Redesigning a minibinder against the N-terminal domain of DjlA

The most distinctive feature of this site is a tryptophan, a broad aromatic side chain in a loop between two helices of the target. Around it lie a greasy helix end, a proline and methionine patch, and a few acidic residues. The target is the N-terminal domain of the co-chaperone DjlA from an alphaproteobacterium, and the binder is a minibinder of 86 residues.

Target sequence: MFLNELTDPQKKMFMALAKRMVLADWQLEEHEKTAIARVEAELGQSLDVDPQDLMSNDNLTVLDTDRARRIVYYELLVLAHADLKIDASERHVFDDLAVELKISQQIMNQLETLSADGYSLMLVNGRDDDHRAAVDAVLG

Starting binder sequence: SEELRRKLEALKEFIERNPEFSADARRFKIAVRVGLPYNPGSPYDPESPAFDRERNRRFLVETKGYDPEAVEDFLDLQEAILEEER

Predicted structure:
């Protein structure tokens, strides 16, 4: 898990982006509560999201390093596999996000592949130092 | 509700025919879910009306350059969803 490297403003931005994914899918309320609770547990705190960040990309500049942008992108991909119920057929959402986060096609493809393995490890509470090192190398 | 689900399905079908509206539809759905105004092209203002059809039509047609007939269909779907969510 790489979310602990983010600053508090960056964690709030990650939560806002995660909430966008959950809210736009219009799932049952209990599924949405579970997905948000999981994100809060990953962050170790409950975070109030700035409403502007739900509606616009104006503050994405808070993600001010390539590593921070790639962490956010990767962790959103992992959450999309878990309880956010967004599958690969909604790929254009992540393609648009990669443009906004200045993530190259090569990095995007690598993080997509690694996120599927990352989700599988999460389901079994597994640790794989080789997987973590592979992700860390792509994050830069 | 069943009526809301049917209208959300109609919006999905509209986006399949008009994929350029995908980001706008996503922003609208989020705004409805959290009770925030949907005002494309404006600075975020929580005090603005929840939905201003004429202002939104003008932005989508004149600034985004979308087909005016598709914009009218999109705005109709948005109003129908707002009525059901209420």
């Amino acid at each position: 898990m790489f979310l602990n490297e983010l600053t508090d403003p960056q964690k709030k931005m990650f939560m806002a982006l995660a909430k966008r994914m959950v809210l736009a899918d219009w799932q049952l309320e209990e599924h949405e509560k579970t997905a948000i609770a999981r994100v809060e547990a990953e962050l170790g705190q409950s975070l109030d999201v700035d409403p502007q960040d739900l509606m616009s990309n104006d503050n994405l500049t808070v993600l001010d390093t390539d590593r921070a942008r790639r962490i956010v992108y990767y962790e959103l991909l992992v959450l999309a596999h878990a309880d956010l119920k967004i599958d690969a057929s909604e790929r254009h959402v992540f393609d648009d996000l990669a443009v906004e986060l200045k993530i190259s096609q090569q990095i995007m493809n690598q993080l997509e592949t690694l996120s599927a393995d990352g989700y599988s490890l999460m389901l079994v509470n597994g640790r794989d130092d080789d997987h973590r090192a592979a992700v860390d190398a792509v994050l830069g | 509700s069943e009526e809301l689900r049917r209208k959300l399905e109609a919006l999905k079908e509209f986006i399949e025919r008009n994929p350029e509206f995908s980001a706008d539809a996503r922003r609208f759905k989020i705004a409805v879910r959290v009770g925030l105004p949907y005002n494309p092209g404006s600075p975020y203002d929580p005090e603005s009306p929840a939905f201003d059809r004429e202002r939104n039509r003008r932005f989508l047609v004149e600034t985004k350059g979308y087909d005016p007939e598709a914009v009218e269909d999109f705005l109709d779907l948005q109003e129908a969803i707002l009525e059901e969510e209420r």

The tryptophan is the target's Trp26. In the starting model, the binder's helix 2 does most of the work. Its Ile30 sits among the target's Arg20, Leu23 and Ala24, while its Arg33 and Lys29 reach the target's backbone near Trp26. Leu4 and Leu8 of binder helix 1 also cover Trp26, and the binder's loop residues Leu36 and Tyr44 rest on the target's Pro51 and Met55.

Poses and rankings alike are computed; nothing here has been measured. Each round tries its edits on the reference, the best design so far, which at first is the starting binder.

Round 1. The edit is R33N, in the middle of binder helix 2. Arg33 hydrogen-bonds to the backbone of the target's Leu23, lies against Leu23 and Trp26, and forms a salt bridge with the target's Glu32. The result is a predicted loss, and the starting design remains the reference. The model finds no placement it trusts for the variant, so there are no new contacts to read. Asparagine is shorter and uncharged, so it probably cannot replace the salt bridge.

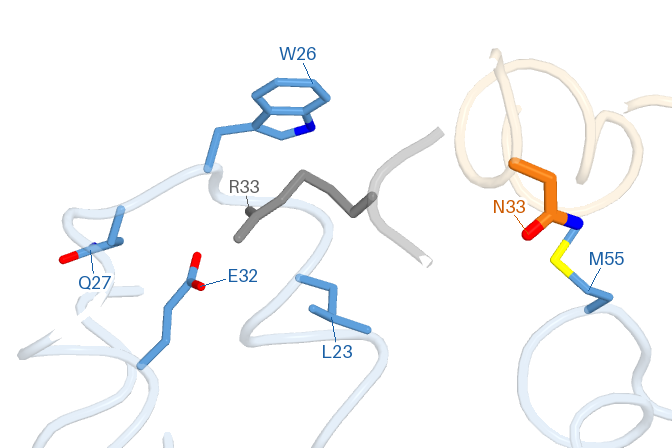
Close-up of R33N laid onto the earlier design's pose, old side chain gray, new one orange, and the target's Leu23, Trp26, Gln27, Glu32 and Met55 blue. Only one of the repeated predictions is pictured each time, with dashes for its possible hydrogen bonds; the description keeps to bonds found in a majority of the models.

Round 2. The edit is K29I, one helical turn before Arg33. Lys29 hydrogen-bonds to the backbone of the target's Ala24 and lies along Trp26. With isoleucine the design is far more likely to bind, by the model, and K29I enters the reference. Ile29 gives up the hydrogen bond but rests on both Ala24 and Trp26, and the binder's Arg26 gains a salt bridge with the target's Asp96. A likely reason is that a nonpolar side chain suits these two nonpolar neighbors better than a charged one.

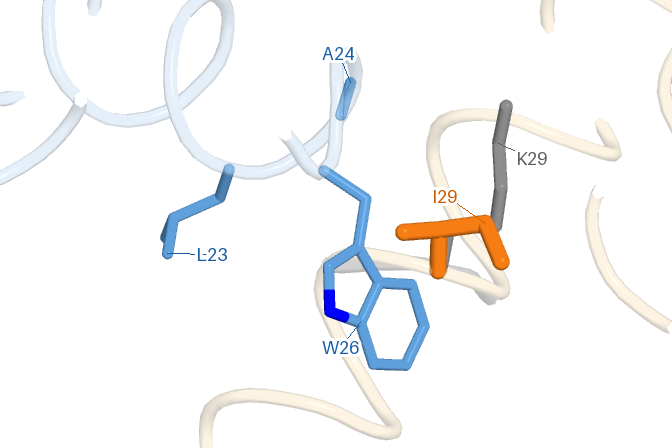
Close-up of K29I with the target's Leu23, Ala24 and Trp26.

Round 3. The edit is R26Y, near the start of binder helix 2. Arg26 touches the target's Ala24 and Val93 and holds the salt bridge with Asp96. This brings a large predicted loss, and the reference stands. The variant has no trustworthy pose. Tyrosine offers an aromatic ring but no positive charge, so losing the pairing with Asp96 may be part of the cost.

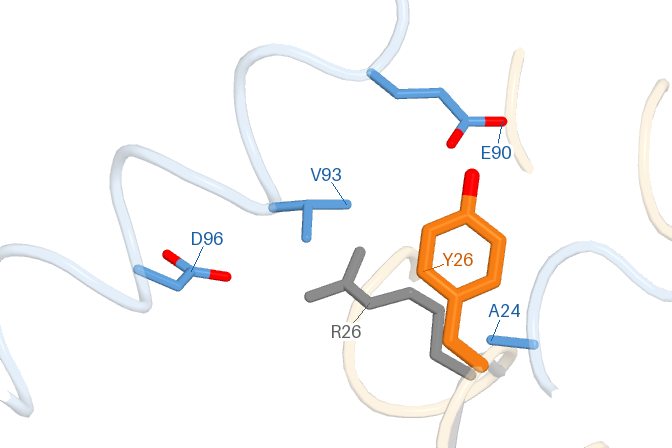
Close-up of R26Y laid onto the earlier design's pose, with the target's Ala24, Glu90, Val93 and Asp96.

Round 4. R33N returns, now alongside Ile29. Arg33 still bonds to the backbone of the target's Leu23, covers Leu23 and Trp26, and pairs with Glu32. The variant is far less likely to bind, by the model, so Arg33 stays in the reference. Again the pose cannot be trusted. The same inference applies: asparagine lacks the length and charge that arginine brings here.

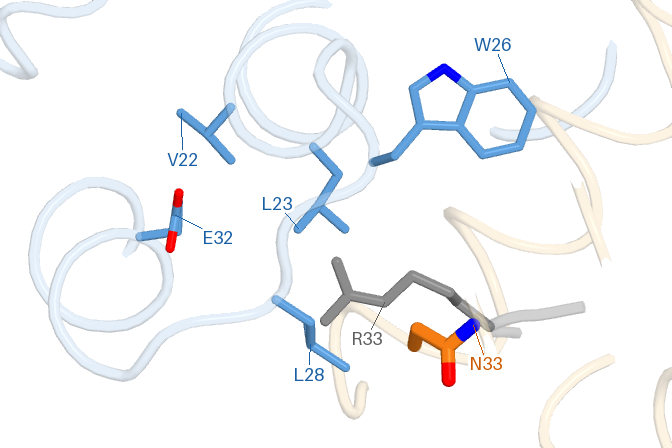
Close-up of R33N with the target's Val22, Leu23, Trp26, Leu28 and Glu32.

Round 5. The edit is V34A, next to Arg33 in binder helix 2. Val34 makes only marginal contact with the target's Leu23 and Leu54. The change gives a predicted gain, and V34A joins the reference. Ala34 grazes the same two residues, but its neighbors shift. The binder's Arg27 now hydrogen-bonds to the backbone of the target's Met55, and Arg33 adds bonds to the backbone of Val22 and Asp25, while the Arg26 salt bridge with Asp96 disappears. Perhaps the smaller side chain lets the helix settle closer.

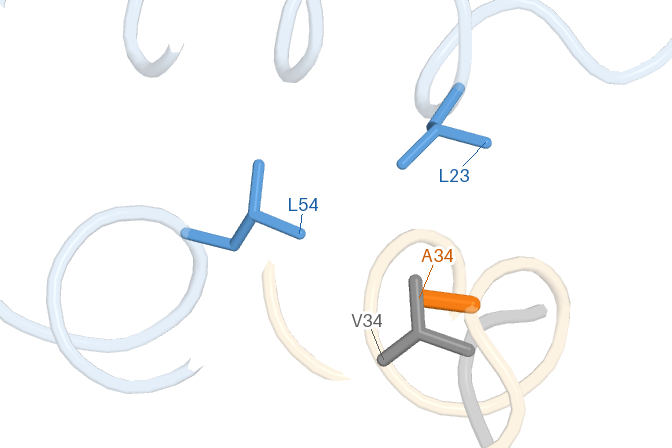
Close-up of V34A with the target's Leu23 and Leu54.

Round 6. Two edits come together, L8Y+L36Y. Leu8, in binder helix 1, lies on the target's Trp26; Leu36, in the loop after helix 2, sits among Pro51, Leu54 and Met55. The pair brings a large predicted loss and is dropped. Both tyrosines keep their predecessors' contacts, and the binder's Glu9 gains a hydrogen bond to the target's Gln27, while Tyr44 reaches Pro51. However, the binder's Leu4 and Val32 leave Trp26, and Ser42 loses its hydrogen bond to the target's Asp58. The bulkier rings may push these neighbors aside, though the round cannot say which tyrosine matters more.

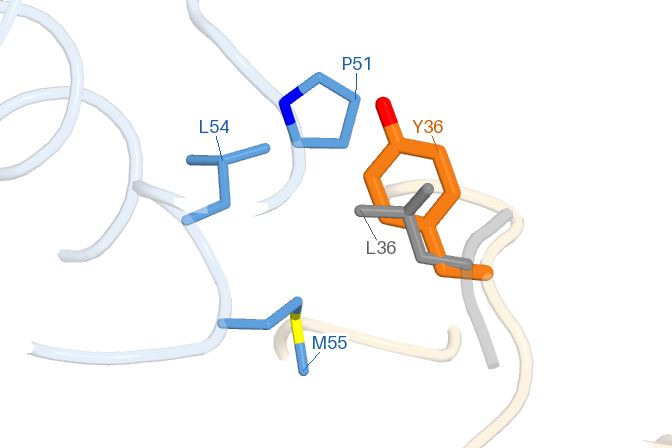
Close-up of L36Y with the target's Pro51, Leu54 and Met55.

Round 7. The edit is Y66L, in a binder loop away from the interface. Tyr66 has no lasting contact with the target. The prediction is essentially unchanged, and the reference keeps Tyr66. Leu66 touches nothing on the target either. The binder's Glu85 loses its contact with Trp26, apparently at little cost.

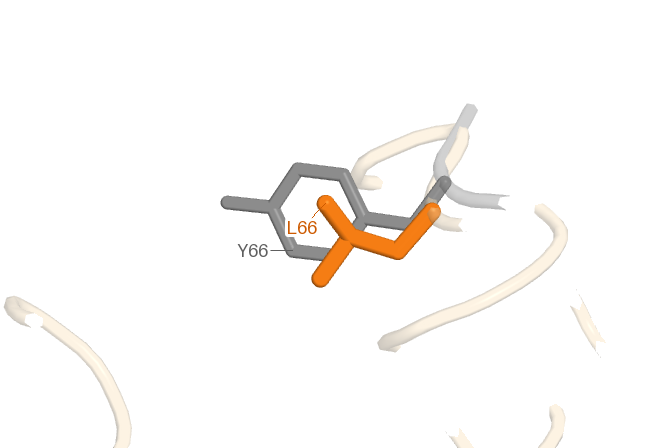
Close-up of Y66L, with no target residue close enough to be drawn.

Round 8. The edit is I30L, in the center of binder helix 2. Ile30 nestles among the target's Arg20, Leu23 and Ala24. Swapping it for leucine makes binding far less likely, by the model, and the edit is not kept. Leu30 still meets Arg20 and Leu23 but trades Ala24 for Met55. Tyr44 moves onto Pro51, and the bond from Ser42 to Asp58 is lost. Leucine and isoleucine are equally greasy and similar in size, so the difference is probably one of shape.

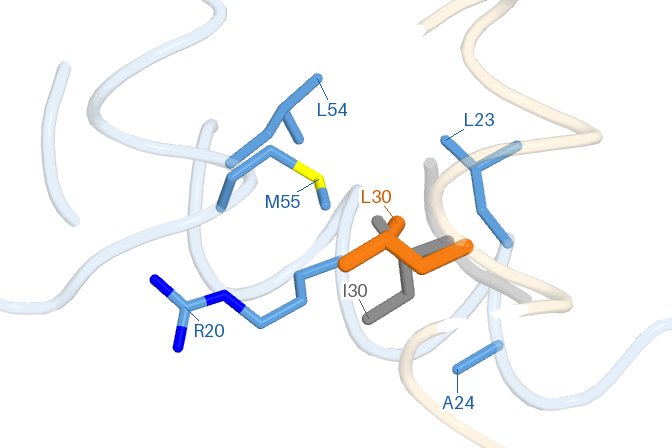
Close-up of I30L with the target's Arg20, Leu23, Ala24, Leu54 and Met55.

Round 9. The edits are I29V+A31D, both in binder helix 2. Ile29 lies on the target's Ala24 and Trp26, and Ala31 sits against Met55. Together they give a large predicted loss, leaving the reference as it was. No reliable pose emerges. Aspartate puts a charge where alanine met a nonpolar methionine, which makes A31D the likelier culprit, but this round does not separate the two.

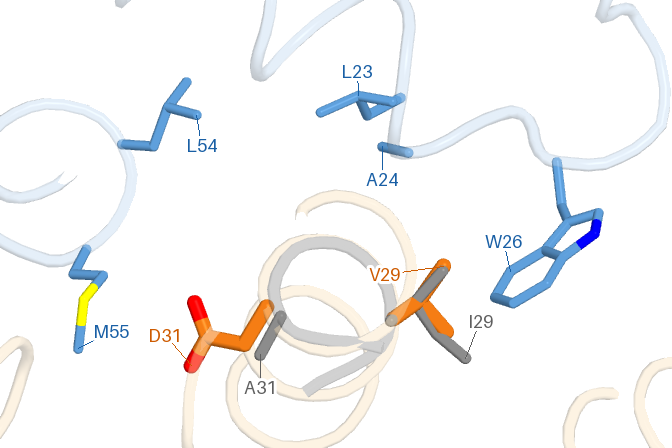
Close-up of I29V+A31D with the target's Leu23, Ala24, Trp26, Leu54 and Met55.

Round 10. The edit is R33Y. Arg33 now hydrogen-bonds to the backbone of the target's Val22, Leu23 and Asp25 while covering Leu23 and Trp26. The variant is far less likely to bind, by the model, and Arg33 remains. The pose is not dependable. Tyrosine could in principle stack with Trp26, but it has fewer hydrogen-bonding groups than arginine, which may be why it falls short.

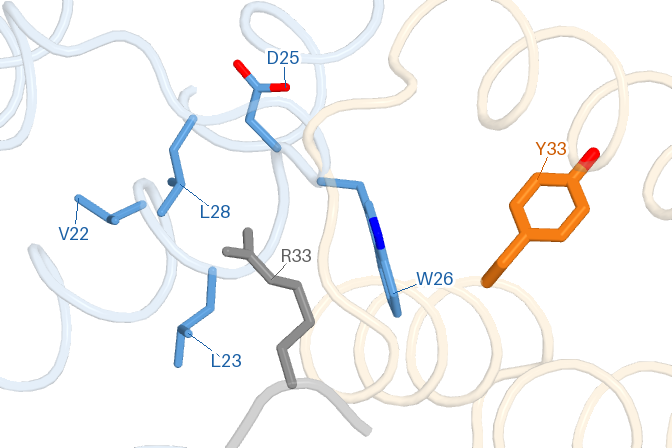
Close-up of R33Y laid onto the earlier design's pose, with the target's Val22, Leu23, Asp25, Trp26 and Leu28.

Round 11. The edits are L4R+Y44L. Leu4, in binder helix 1, rests on the target's Trp26; Tyr44, in the loop after helix 2, covers Gln52 and Met55. A large predicted loss follows, and neither edit is carried forward. Arg4 finds no lasting contact, Leu44 shifts to Pro51, and Ser42 again loses Asp58. Both original contacts are given up at once, so the blame cannot be divided.

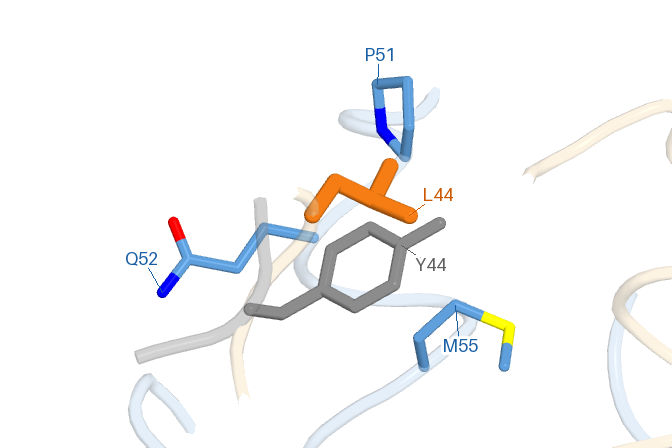
Close-up of Y44L, with the old binder laid onto the new pose and the target's Pro51, Gln52 and Met55.

Round 12. The edits are D24E+E85L. Asp24, in binder helix 2, has no steady contact with the target, whereas Glu85, in helix 4, lies against Trp26. The pair yields a predicted gain, and both edits join the reference. Yet neither Glu24 nor Leu85 holds a steady contact with the target. The contacts therefore do not explain the improvement, and neither edit can claim it alone.

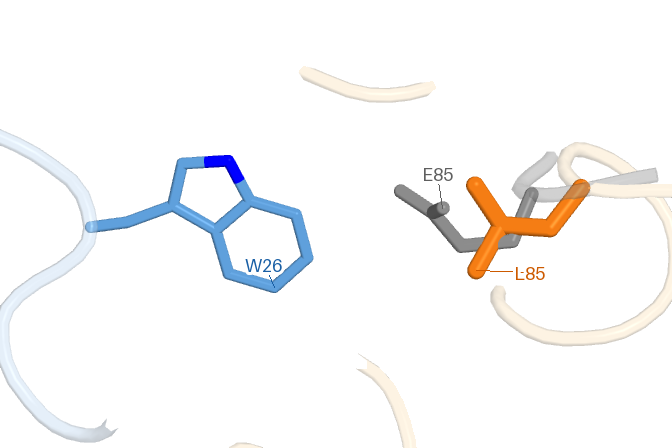
Close-up of E85L with the target's Trp26.

Round 13. The edits are L8T+I29V. Leu8 covers the target's Trp26, and Ile29 covers Ala24 and Trp26. The model sees practically no difference, so the reference keeps Leu8 and Ile29. Thr8 and Val29 retain those contacts, and the binder's Ile81 comes to rest on Trp26 as well. Valine is nearly as greasy as isoleucine, which may be why it is tolerated.

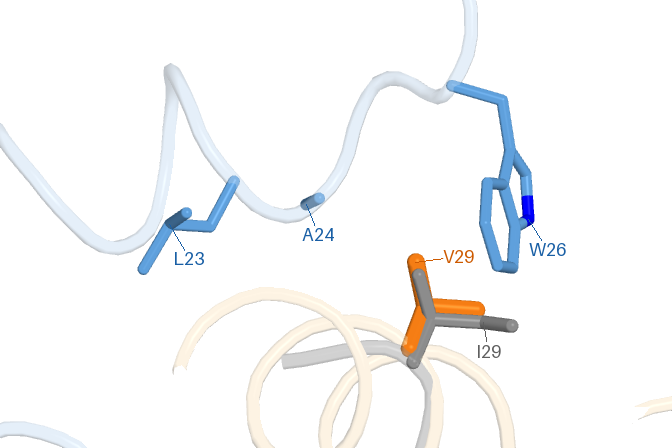
Close-up of I29V with the target's Leu23, Ala24 and Trp26.

Round 14. R33N is tried once more, on the updated reference. Arg33 bonds to the backbone of the target's Val22, Leu23 and Asp25 and covers Leu23 and Trp26. This is another predicted loss, and the arginine stays. This time the contacts can be read. Asn33 keeps the backbone bonds to Leu23 and Asp25 but not Val22, and touches Leu23 and Leu28. The binder's Leu4 and Leu8 move to Leu28, Leu11 takes up Trp26, and the bonds from Arg27 to Met55 and from Ser42 to Asp58 vanish. The shorter side chain probably holds less of this surface.

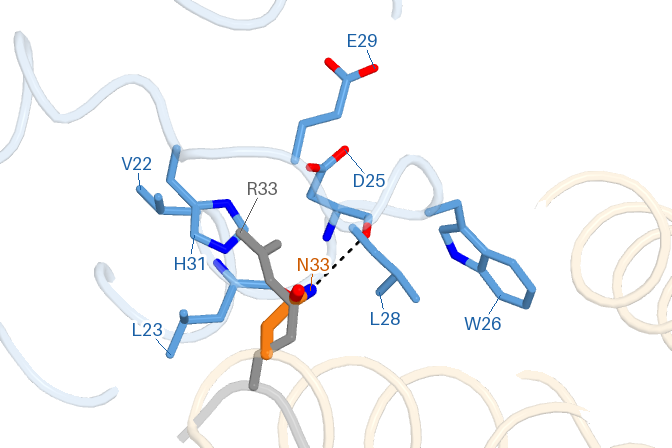
Close-up of R33N with the target's Val22, Leu23, Asp25, Trp26, Leu28, Glu29 and His31.

Round 15. The edit is I30M. Ile30 still sits among the target's Arg20, Leu23 and Ala24. Methionine is far less likely to bind here, by the model, and is rejected. Met30 touches Arg20, Leu23, Leu54 and Met55 but no longer Ala24, and the binder's Leu36 loses Leu54. The longer, more flexible side chain seems to fit this spot less well, despite its additional neighbors.

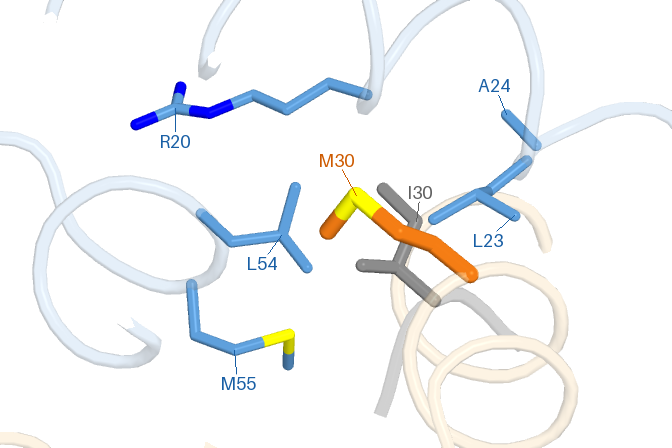
Close-up of I30M with the target's Arg20, Leu23, Ala24, Leu54 and Met55.

Round 16. The edits are R26M+S42H. Arg26 lies on the target's Ala24 and Val93, and Ser42, in the loop after helix 2, hydrogen-bonds to Asp58. The outcome is a large predicted loss, so both originals stay. Met26 keeps its two contacts, but His42 has none that last, and Arg27 loses its bond to the backbone of Met55. The missing bond to Asp58 may contribute, as may the lost charge at position 26.

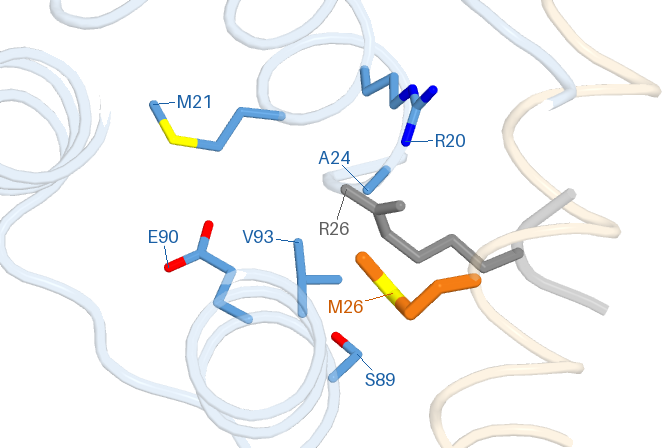
Close-up of R26M with the target's Arg20, Met21, Ala24, Ser89, Glu90 and Val93.

Round 17. The edits are R33A+Y44D. Arg33 makes its three backbone bonds and covers the target's Leu23 and Trp26; Tyr44 covers Gln52 and Met55, and its own backbone hydrogen-bonds to Asp58. Together the edits are far less likely to bind, by the model, and the reference does not change. No pose can be trusted. Alanine cannot make arginine's side-chain bonds, a probable factor, though the share due to Y44D is unknown.

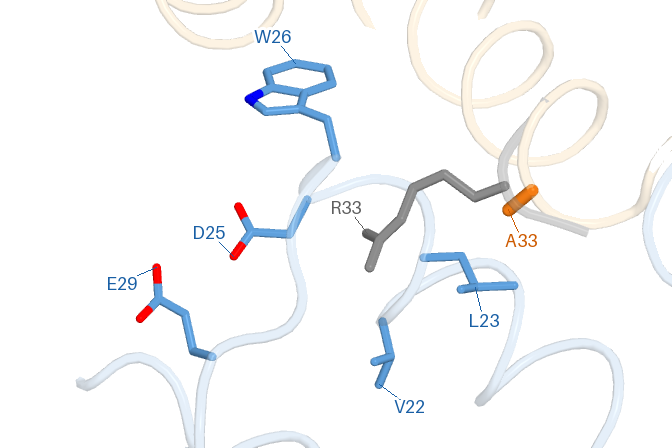
Close-up of R33A with the target's Val22, Leu23, Asp25, Trp26 and Glu29.

The best design overall is the reference set in round 12, which carries K29I, V34A, D24E and E85L. It is predicted to be far better than the starting binder, and the model is confident in its interface.

Final binder sequence: SEELRRKLEALKEFIERNPEFSAEARRFIIAVRAGLPYNPGSPYDPESPAFDRERNRRFLVETKGYDPEAVEDFLDLQEAILEELR

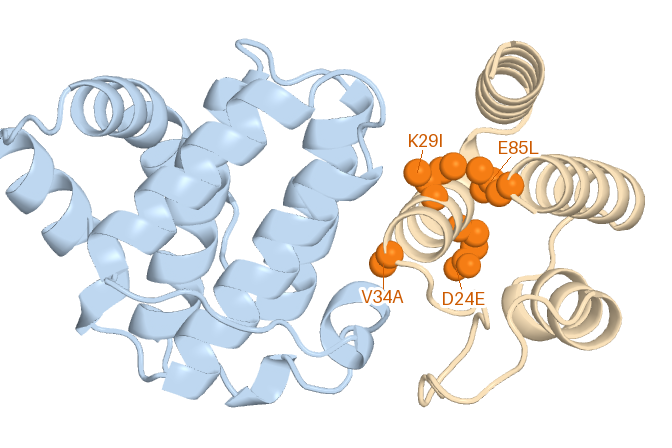
The whole final complex, target pale blue and binder pale orange, with the side chains that differ from the start shown as orange spheres.

What this target wants, as far as the predictions go, is a binder helix that lays a greasy face on Leu23, Ala24 and Trp26 and flanks it with arginines. Position 33 is the clearest case. The predictions favor arginine, which reaches the target's backbone and covers Trp26; asparagine loses in every background tried, tyrosine loses alone, and alanine loses in company with Y44D. Position 30 favors isoleucine over both leucine and methionine, so greasiness alone is not enough. Position 29 favors a branched nonpolar residue over lysine: isoleucine gives a large gain, and valine seems tolerated when paired with L8T.

Position 34 favors small alanine over valine. Position 26 favors arginine; tyrosine loses alone, and methionine loses alongside S42H. Position 31, facing Met55, probably wants to stay small and uncharged, although aspartate was tried only together with I29V.

In the loop after helix 2, the predictions favor keeping Leu36, Ser42 and Tyr44 over Pro51, Met55 and Asp58. That advice is softer, because their replacements were always tested in pairs, but the bond from Ser42 to Asp58 is missing in several losing rounds. On helix 1, position 8 seems to accept threonine, while tyrosine is doubtful because it came with L36Y. Position 66 appears free to vary, and contact between Glu85 and Trp26 looks dispensable. Above all, the predictions advise against trading away Arg33 or reshaping Ile30, and against judging an edit by its number of contacts alone.